Engineer: The target is thioredoxin from Methylophilaceae.

Target sequence: MAITKLSQHNFKAVIESNPFVVIDFWAEWCEPCLIFSKTFENVASKHADIMFCTLDTETDPEIASYFNIEQIPCVLAIKNQIVIDGIVGVMPNTSLETSLQEWRDFDTTEINRHFAEKAE

Starting minibinder: NERLRRKRIYLFLQMGNIEAWFGEISESEKAQDEMIEFYVEYMRKKMQRPFLQRIIRFYEEFLEELAQ

Structure prediction before any mutation:
């Protein structure tokens, strides 16, 4: 599965269209980010049920700022339009796989229901 | 109060409501505050991750400022 490059132009549509999104926040000056990108790509190829994305914090600093991304590399997990977790730092394949499973099992139903009731 | 408004927007975006990014939030301030409270309390009970602790701390500071 190809990894999707996020920007301010597609960010809303991608998150609205995909129930499970995982975003790698990176920058070209960040050597640990470049190392982690390989791990991220490798893991992404094995999980077709997850929309794996990247966000270049130099190109789209406003998106990074809104999510208060203070250190990179950083992985953010968004499920059913709810931010459920974030992990800072380089991690090996097995650590990322473990986190993906934990996020896959996380239930957002009550949050989504509550928000739908308040939006009326 | 513009500072409180900015903090509400930040918290609303942390919940994944990206419409705040691209336009005005349509919910009243009361509804916004109730949604934020529910999210924070739900996440506090379900996950004890450092990332979420930062969001929880930001929310607690927001509440202190709101009470002043």
């Amino acid at each position: 599965m190809a990894i999707t490059k996020l920007s301010q132009h597609n960010f809303k549509a991608v998150i609205e269209s995909n129930p499970f999104v995982v975003i790698d926040f990176w920058a070209e000056w960040c050597e640990p980010c470049l190392i982690f990108s390989k791990t991220f790509e490798n893991v992404a190829s094995k999980h077709a049920d997850i929309m794996f994305c990247t966000l270049d914090t130099e190109t789209d600093p406003e998106i990074a700022s809104y999510f208060n991304i203070e250190q990179i590399p950083c992985v953010l997990a968004i499920k059913n339009q709810i931010v459920i977790d974030g992990i800072v730092g380089v991690m090996p394949n097995t650590s990322l796989e473990t986190s993906l499973q934990e996020w896959r099992d996380f239930d957002t139903t009550e949050i989504n229901r509550h928000f739908a009731e308040k939006a009326e | 109060n513009e500072r409180l408004r900015r903090k509400r927007i930040y918290l609303f975006l942390q919940m994944g409501n990206i419409e705040a990014w691209f336009g005005e939030i349509s919910e009243s301030e009361k509804a916004q505050d109730e949604m934020i409270e529910f999210y924070v309390e739900y996440m506090r009970k379900k996950m004890q991750r450092p990332f979420l602790q930062r969001i929880i701390r930001f929310y607690e500071e927001f509440l202190e400022e709101l009470a002043q």

All structures and binding changes here are computed predictions, not measurements.

The first variant is Y42->F. In binder helix 3, Y42 lies against target F106, E110 and I111 and hydrogen-bonds to the D107 backbone. What happens?

Analyst: Predicted affinity is essentially unchanged, so the start remains the incumbent. Phenylalanine keeps the packing without the hydrogen bond, suggesting that the ring matters more than the hydroxyl.

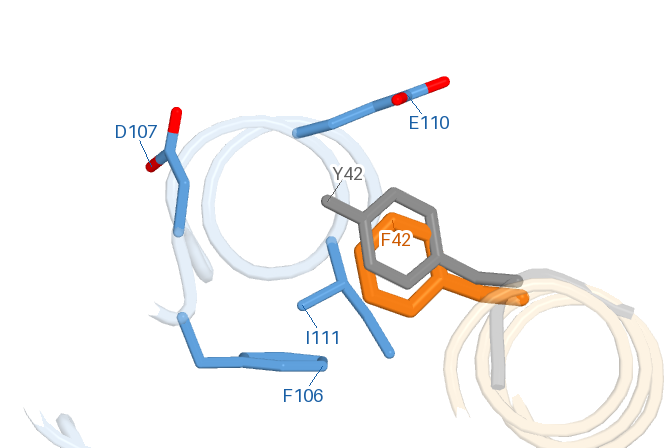
Y42->F, with the old side chain gray, the new one orange, and target F106, D107, E110 and I111 blue. Each close-up shows one of several predicted models, with close polar atoms joined by dashes; only those that persist from model to model count as bonds in the text.

Engineer: What about R49->S? This loop arginine rests on target D85 and forms salt bridges with it and E102.

Analyst: Computed binding goes up sharply, making this the incumbent. S49 hydrogen-bonds to D85. Elsewhere, binder M15 gains a backbone hydrogen bond with target V83, while binder Q14 and I18 reach target N68 and Q81, respectively. The short side chain may let the binder settle better, outweighing the lost salt bridges.

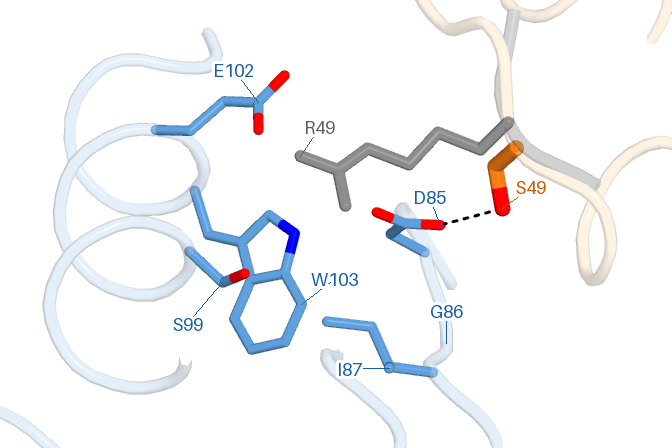
R49->S beside target D85, G86 and E102.

Engineer: With S49 in place, how does F22->E fare? F22, in helix 2, touches target K12.

Analyst: It is a better predicted binder and is carried forward. E22 only grazes K12, so direct contacts explain little. Glutamate may simply suit the neighborhood of a positive lysine better than a hydrophobic ring does.

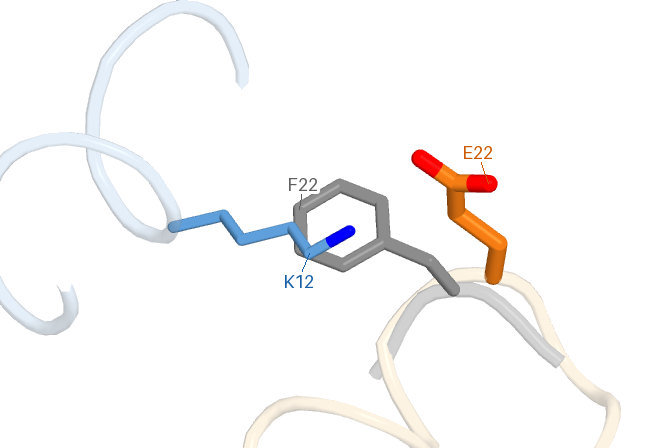
F22->E near target K12.

Engineer: And L13->R, where the helix 1 leucine leans on target Y66?

Analyst: Computed binding holds about level, and the incumbent stays. Arginine still meets Y66, although binder Q14 loses target F67. Its long aliphatic stem probably stands in for leucine.

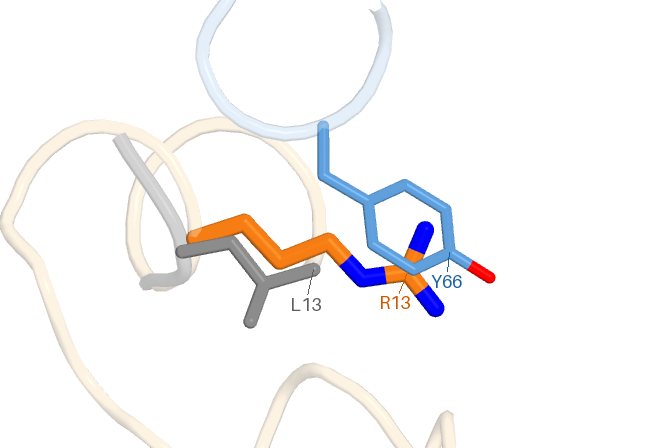
L13->R with target Y66.

Engineer: In helix 2, I18 sits against target F11, K12 and E16. What does I18->L do?

Analyst: Predicted affinity is far lower. Leucine keeps target K12 and E16 but trades F11 for I15, and binder L52 loses target D85. The side chains are equal in size, so this patch seems sensitive to where they branch.

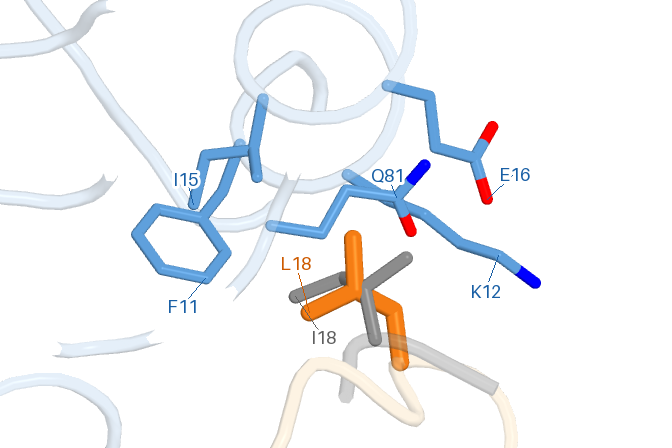
I18->L among target F11, K12, I15 and E16.

Engineer: Next is Q14->F, in helix 1. The glutamine contacts target F67 and N68.

Analyst: That underperforms badly in silico. The ring keeps target F67 and reaches V83 instead of N68. Binder M15 loses its backbone bond to V83, and binder W21 and E27 lose target F11 and A119. The bulkier residue may shift the binder out of alignment.

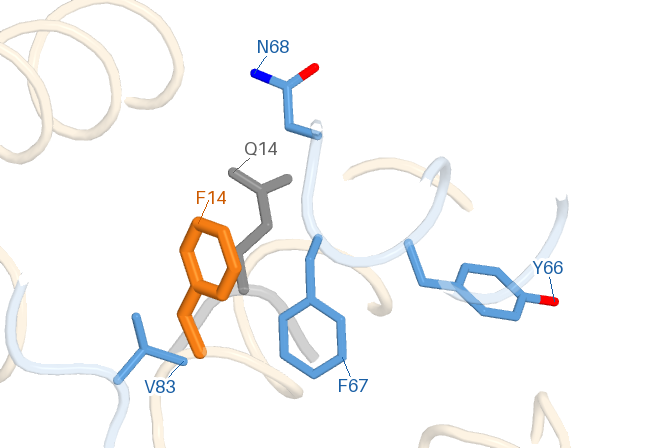
Q14->F alongside target F67, N68 and V83.

Engineer: How about E27->Y/Y39->N? Loop residue E27 touches target A119, while Y39 in helix 3 lies on target I82 and hydrogen-bonds to the V83 backbone.

Analyst: It is a much poorer predicted binder. Its placement is too uncertain for any new contacts to be read. Asparagine may be too short to do the tyrosine's job, but neither mutation can be blamed individually.

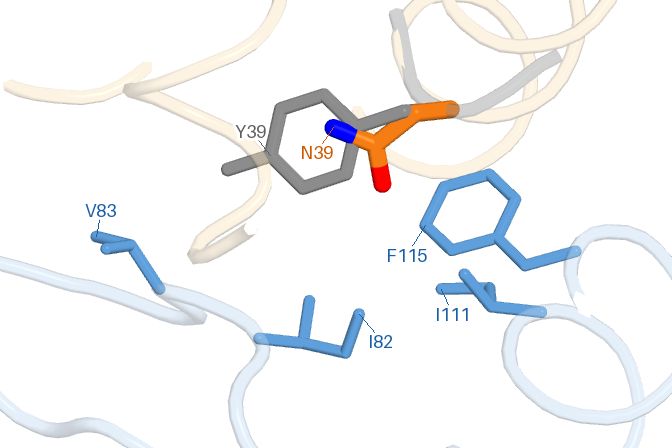
Y39->N with target I82, V83, I111 and F115.

Engineer: Consider W21->Y/F51->L. W21, in helix 2, touches target F11, K12, I63 and Y66. F51, in helix 4, meets target I69, C74, L76, D85 and G86.

Analyst: Computed binding goes down steeply. Y21 retains only target F11 and Y66, and L51 only target L76 and G86. Binder S49 gains a hydrogen bond to the G86 backbone, but binder M47 loses target D85 and F106. Both smaller residues probably underfill their sites, though their effects cannot be separated.

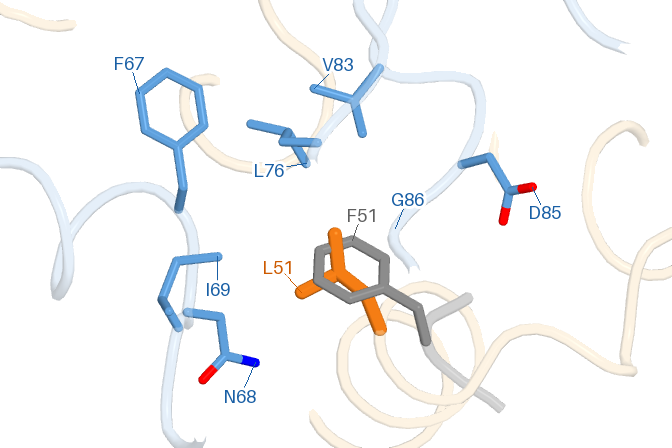
F51->L amid target I69, L76, D85 and G86.

Engineer: What of R54->K? This helix 4 arginine hydrogen-bonds to the backbone and side chain of target N68, and lies along E70 in a salt bridge.

Analyst: Predicted affinity is much lower. Lysine finds no lasting contact, and binder W21 loses target F11. Positive charge alone seems insufficient; arginine's reach and its flat, hydrogen-bonding guanidinium group likely let it span the loop.

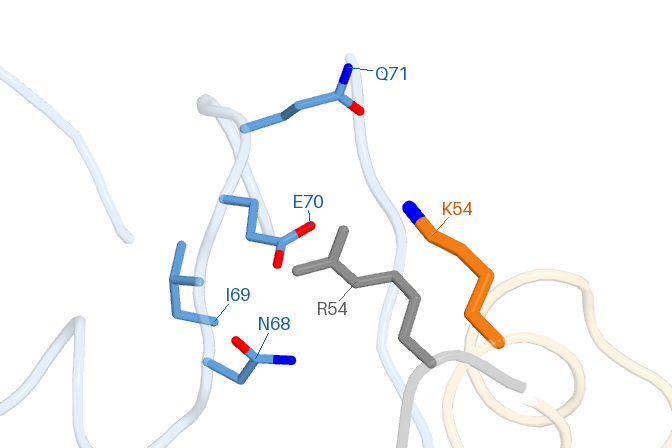
R54->K facing target N68 and E70.

Engineer: And Q14->H, replacing the glutamine that touches target F67 and N68?

Analyst: This is a far poorer predicted binder than the incumbent. H14 contacts target F67 and V83, and takes over the backbone bond to V83 from binder M15. Binder W21 exchanges target F11 for E62, while binder E19 pairs with target K12 but nears the like-charged E16. As with phenylalanine, a ring here appears to shift the binder's register.

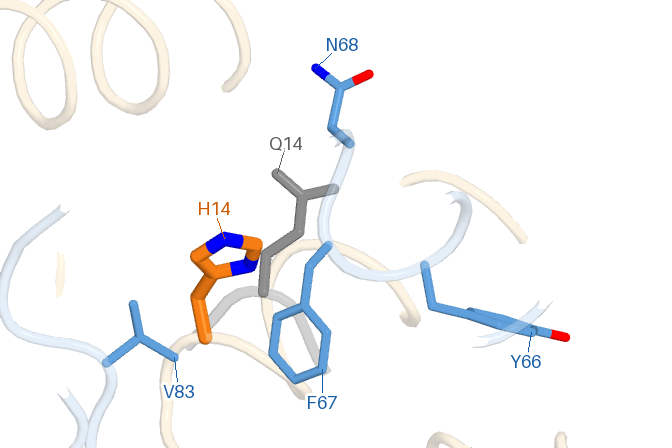
Q14->H next to target F67, N68 and V83.

Engineer: In helix 3, E34 rests against target K118 and forms a salt bridge with it. What follows from E34->G?

Analyst: The variant falls far short of the incumbent in silico. Glycine has no stable target contact. Binder I9 and Y10 gain contacts around target Y66 to N68, but binder M15's backbone bond disappears. Losing the charge pair and making the helix more flexible could both contribute.

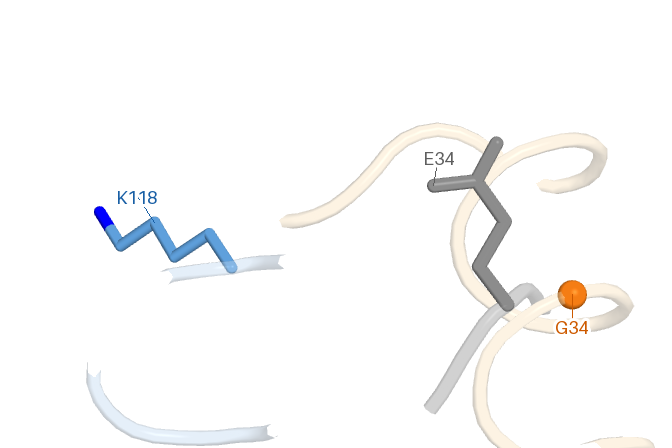
E34->G opposite target K118.

Engineer: Take I18->L/Y39->L. Binder I18 touches target F11, K12 and E16, and binder Y39 engages target I82 and the V83 backbone.

Analyst: Computed binding goes down a long way, and no reliable arrangement of the complex emerges. I18->L is already very damaging alone, so this says little about leucine at position 39.

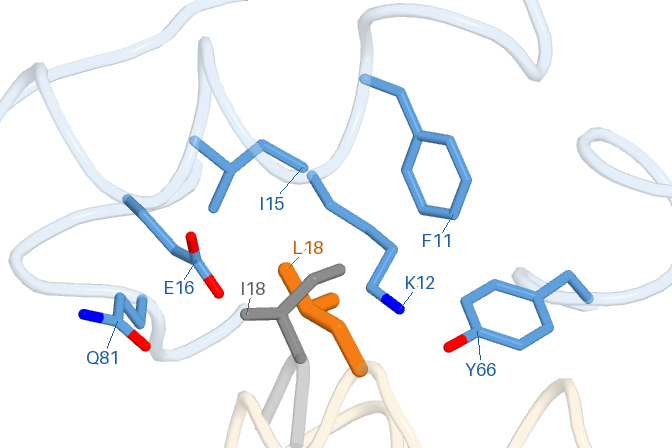
I18->L near target F11, K12, I15 and E16.

Engineer: What about E22->R/F38->Y? E22 just brushes target K12, while F38 in helix 3 sits against target E110, I111 and H114.

Analyst: The pair has far lower predicted affinity. Y38 keeps the same partners, and R22 holds none steadily. Binder E19 pairs with target K12 while approaching E16, and binder W21 loses target F11. Arginine may be repelled by K12, or the added hydroxyl may be costly to bury; neither is isolated.

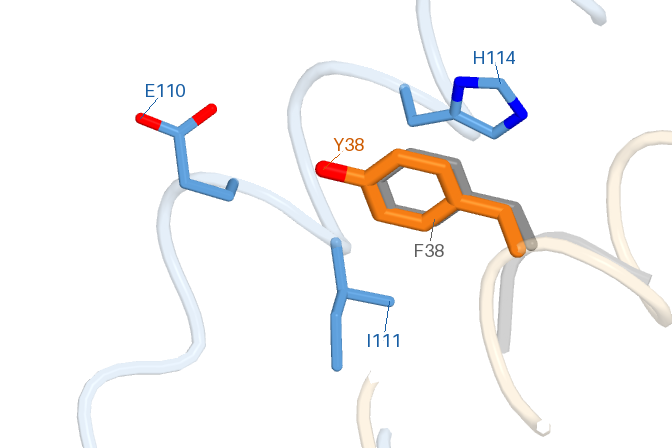
F38->Y against target E110, I111 and H114.

Engineer: How does M35->F do? This helix 3 methionine contacts target F115 and K118.

Analyst: It underperforms heavily in silico. Phenylalanine keeps those neighbors, but the backbone bond to target V83 moves from binder M15 to Q14, and binder G16 bonds to the backbone of target Q81. A rigid ring may force a shift that flexible methionine avoids.

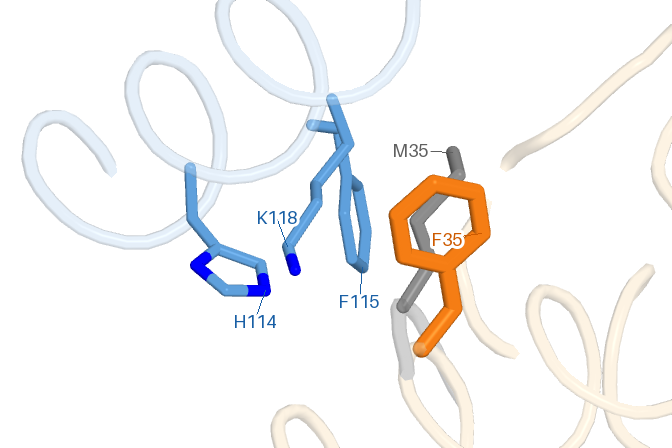
M35->F beside target H114, F115 and K118.

Engineer: And M15->S? In helix 1, M15 makes that backbone bond to target V83 and also touches F115.

Analyst: The result is a much poorer predicted binder. Serine loses both interactions and only skims target I82. Binder Q14, E34 and F51 also lose packing with target F67, K118 and C74, respectively. The methionine side chain probably helps hold the backbone in position to bond.

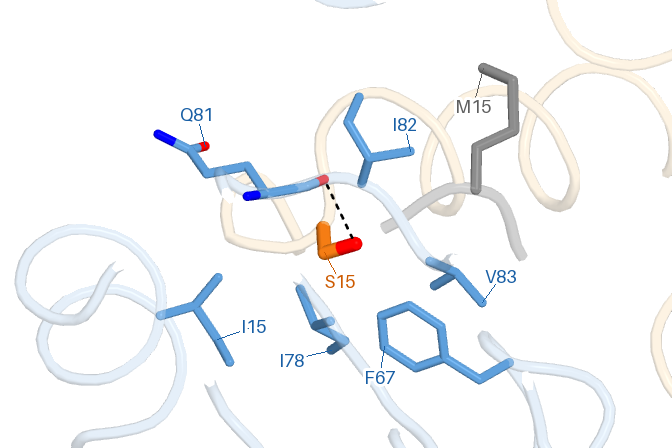
M15->S, with the old binder overlaid on the new pose, near target Q81, I82 and V83.

Engineer: Next is E27->A/L52->I. Loop residue E27 touches target A119, and L52 in helix 4 lies on target I84 and D85.

Analyst: It outperforms the incumbent in silico and replaces it. A27 makes only glancing contact with target K118, while I52 keeps the leucine's partners. The contacts do not explain the gain, and either mutation could be responsible.

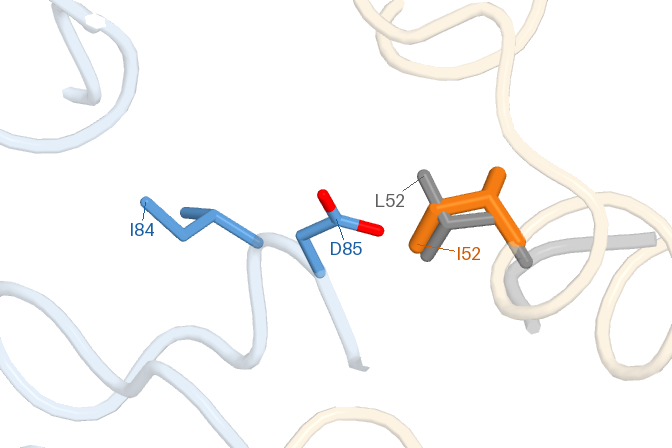
L52->I over target I84 and D85.

Engineer: On that background, what does Y10->Q do? Y10, in helix 1, lightly touches target S65 and Y66.

Analyst: Predicted affinity is about the same, so Y10 stays. Glutamine hydrogen-bonds to the backbones of both target residues, but those bonds may merely replace ones made with water.

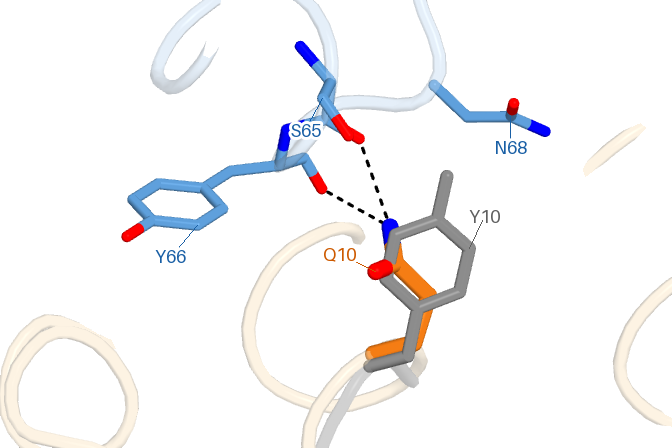
Y10->Q by target S65, Y66 and N68.

Engineer: Which design is best overall?

Analyst: The one carrying F22->E/E27->A/R49->S/L52->I. Its predicted affinity is far higher than the start's, and its confidently modelled interface includes a salt bridge from binder E22 to target K12.

Final sequence: NERLRRKRIYLFLQMGNIEAWEGEISASEKAQDEMIEFYVEYMRKKMQSPFIQRIIRFYEEFLEELAQ

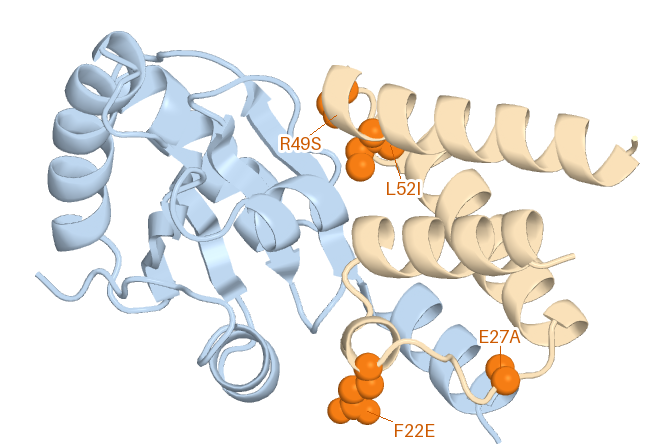
The final complex, with the target pale blue, the binder pale orange and side chains differing from the start as orange spheres.

Engineer: So what does this target want from a binder?

Analyst: The predictions favor closely fitted hydrophobic side chains: binder M15 and M35 against target F115, beta-branched I18 beside target K12 and E16, and either tyrosine or phenylalanine at binder position 42. The binder's aromatic W21, Y39 and F51 also look important, though that evidence comes from paired mutations.

Among the binder's polar residues, they favor Q14 beside target F67 and N68, arginine at 54 reaching target N68 and E70, glutamates at 22 and 34 near target K12 and K118, and a small serine at 49 beside target D85. Binder positions 10 and 13 tolerate the polar replacements tried.

They disfavor rings at binder positions 14 and 35, cutting back M15 or E34, and even the conservative I18->L and R54->K. The backbone bond from binder M15 to target V83 looks worth preserving, since it vanishes in several much poorer predicted binders.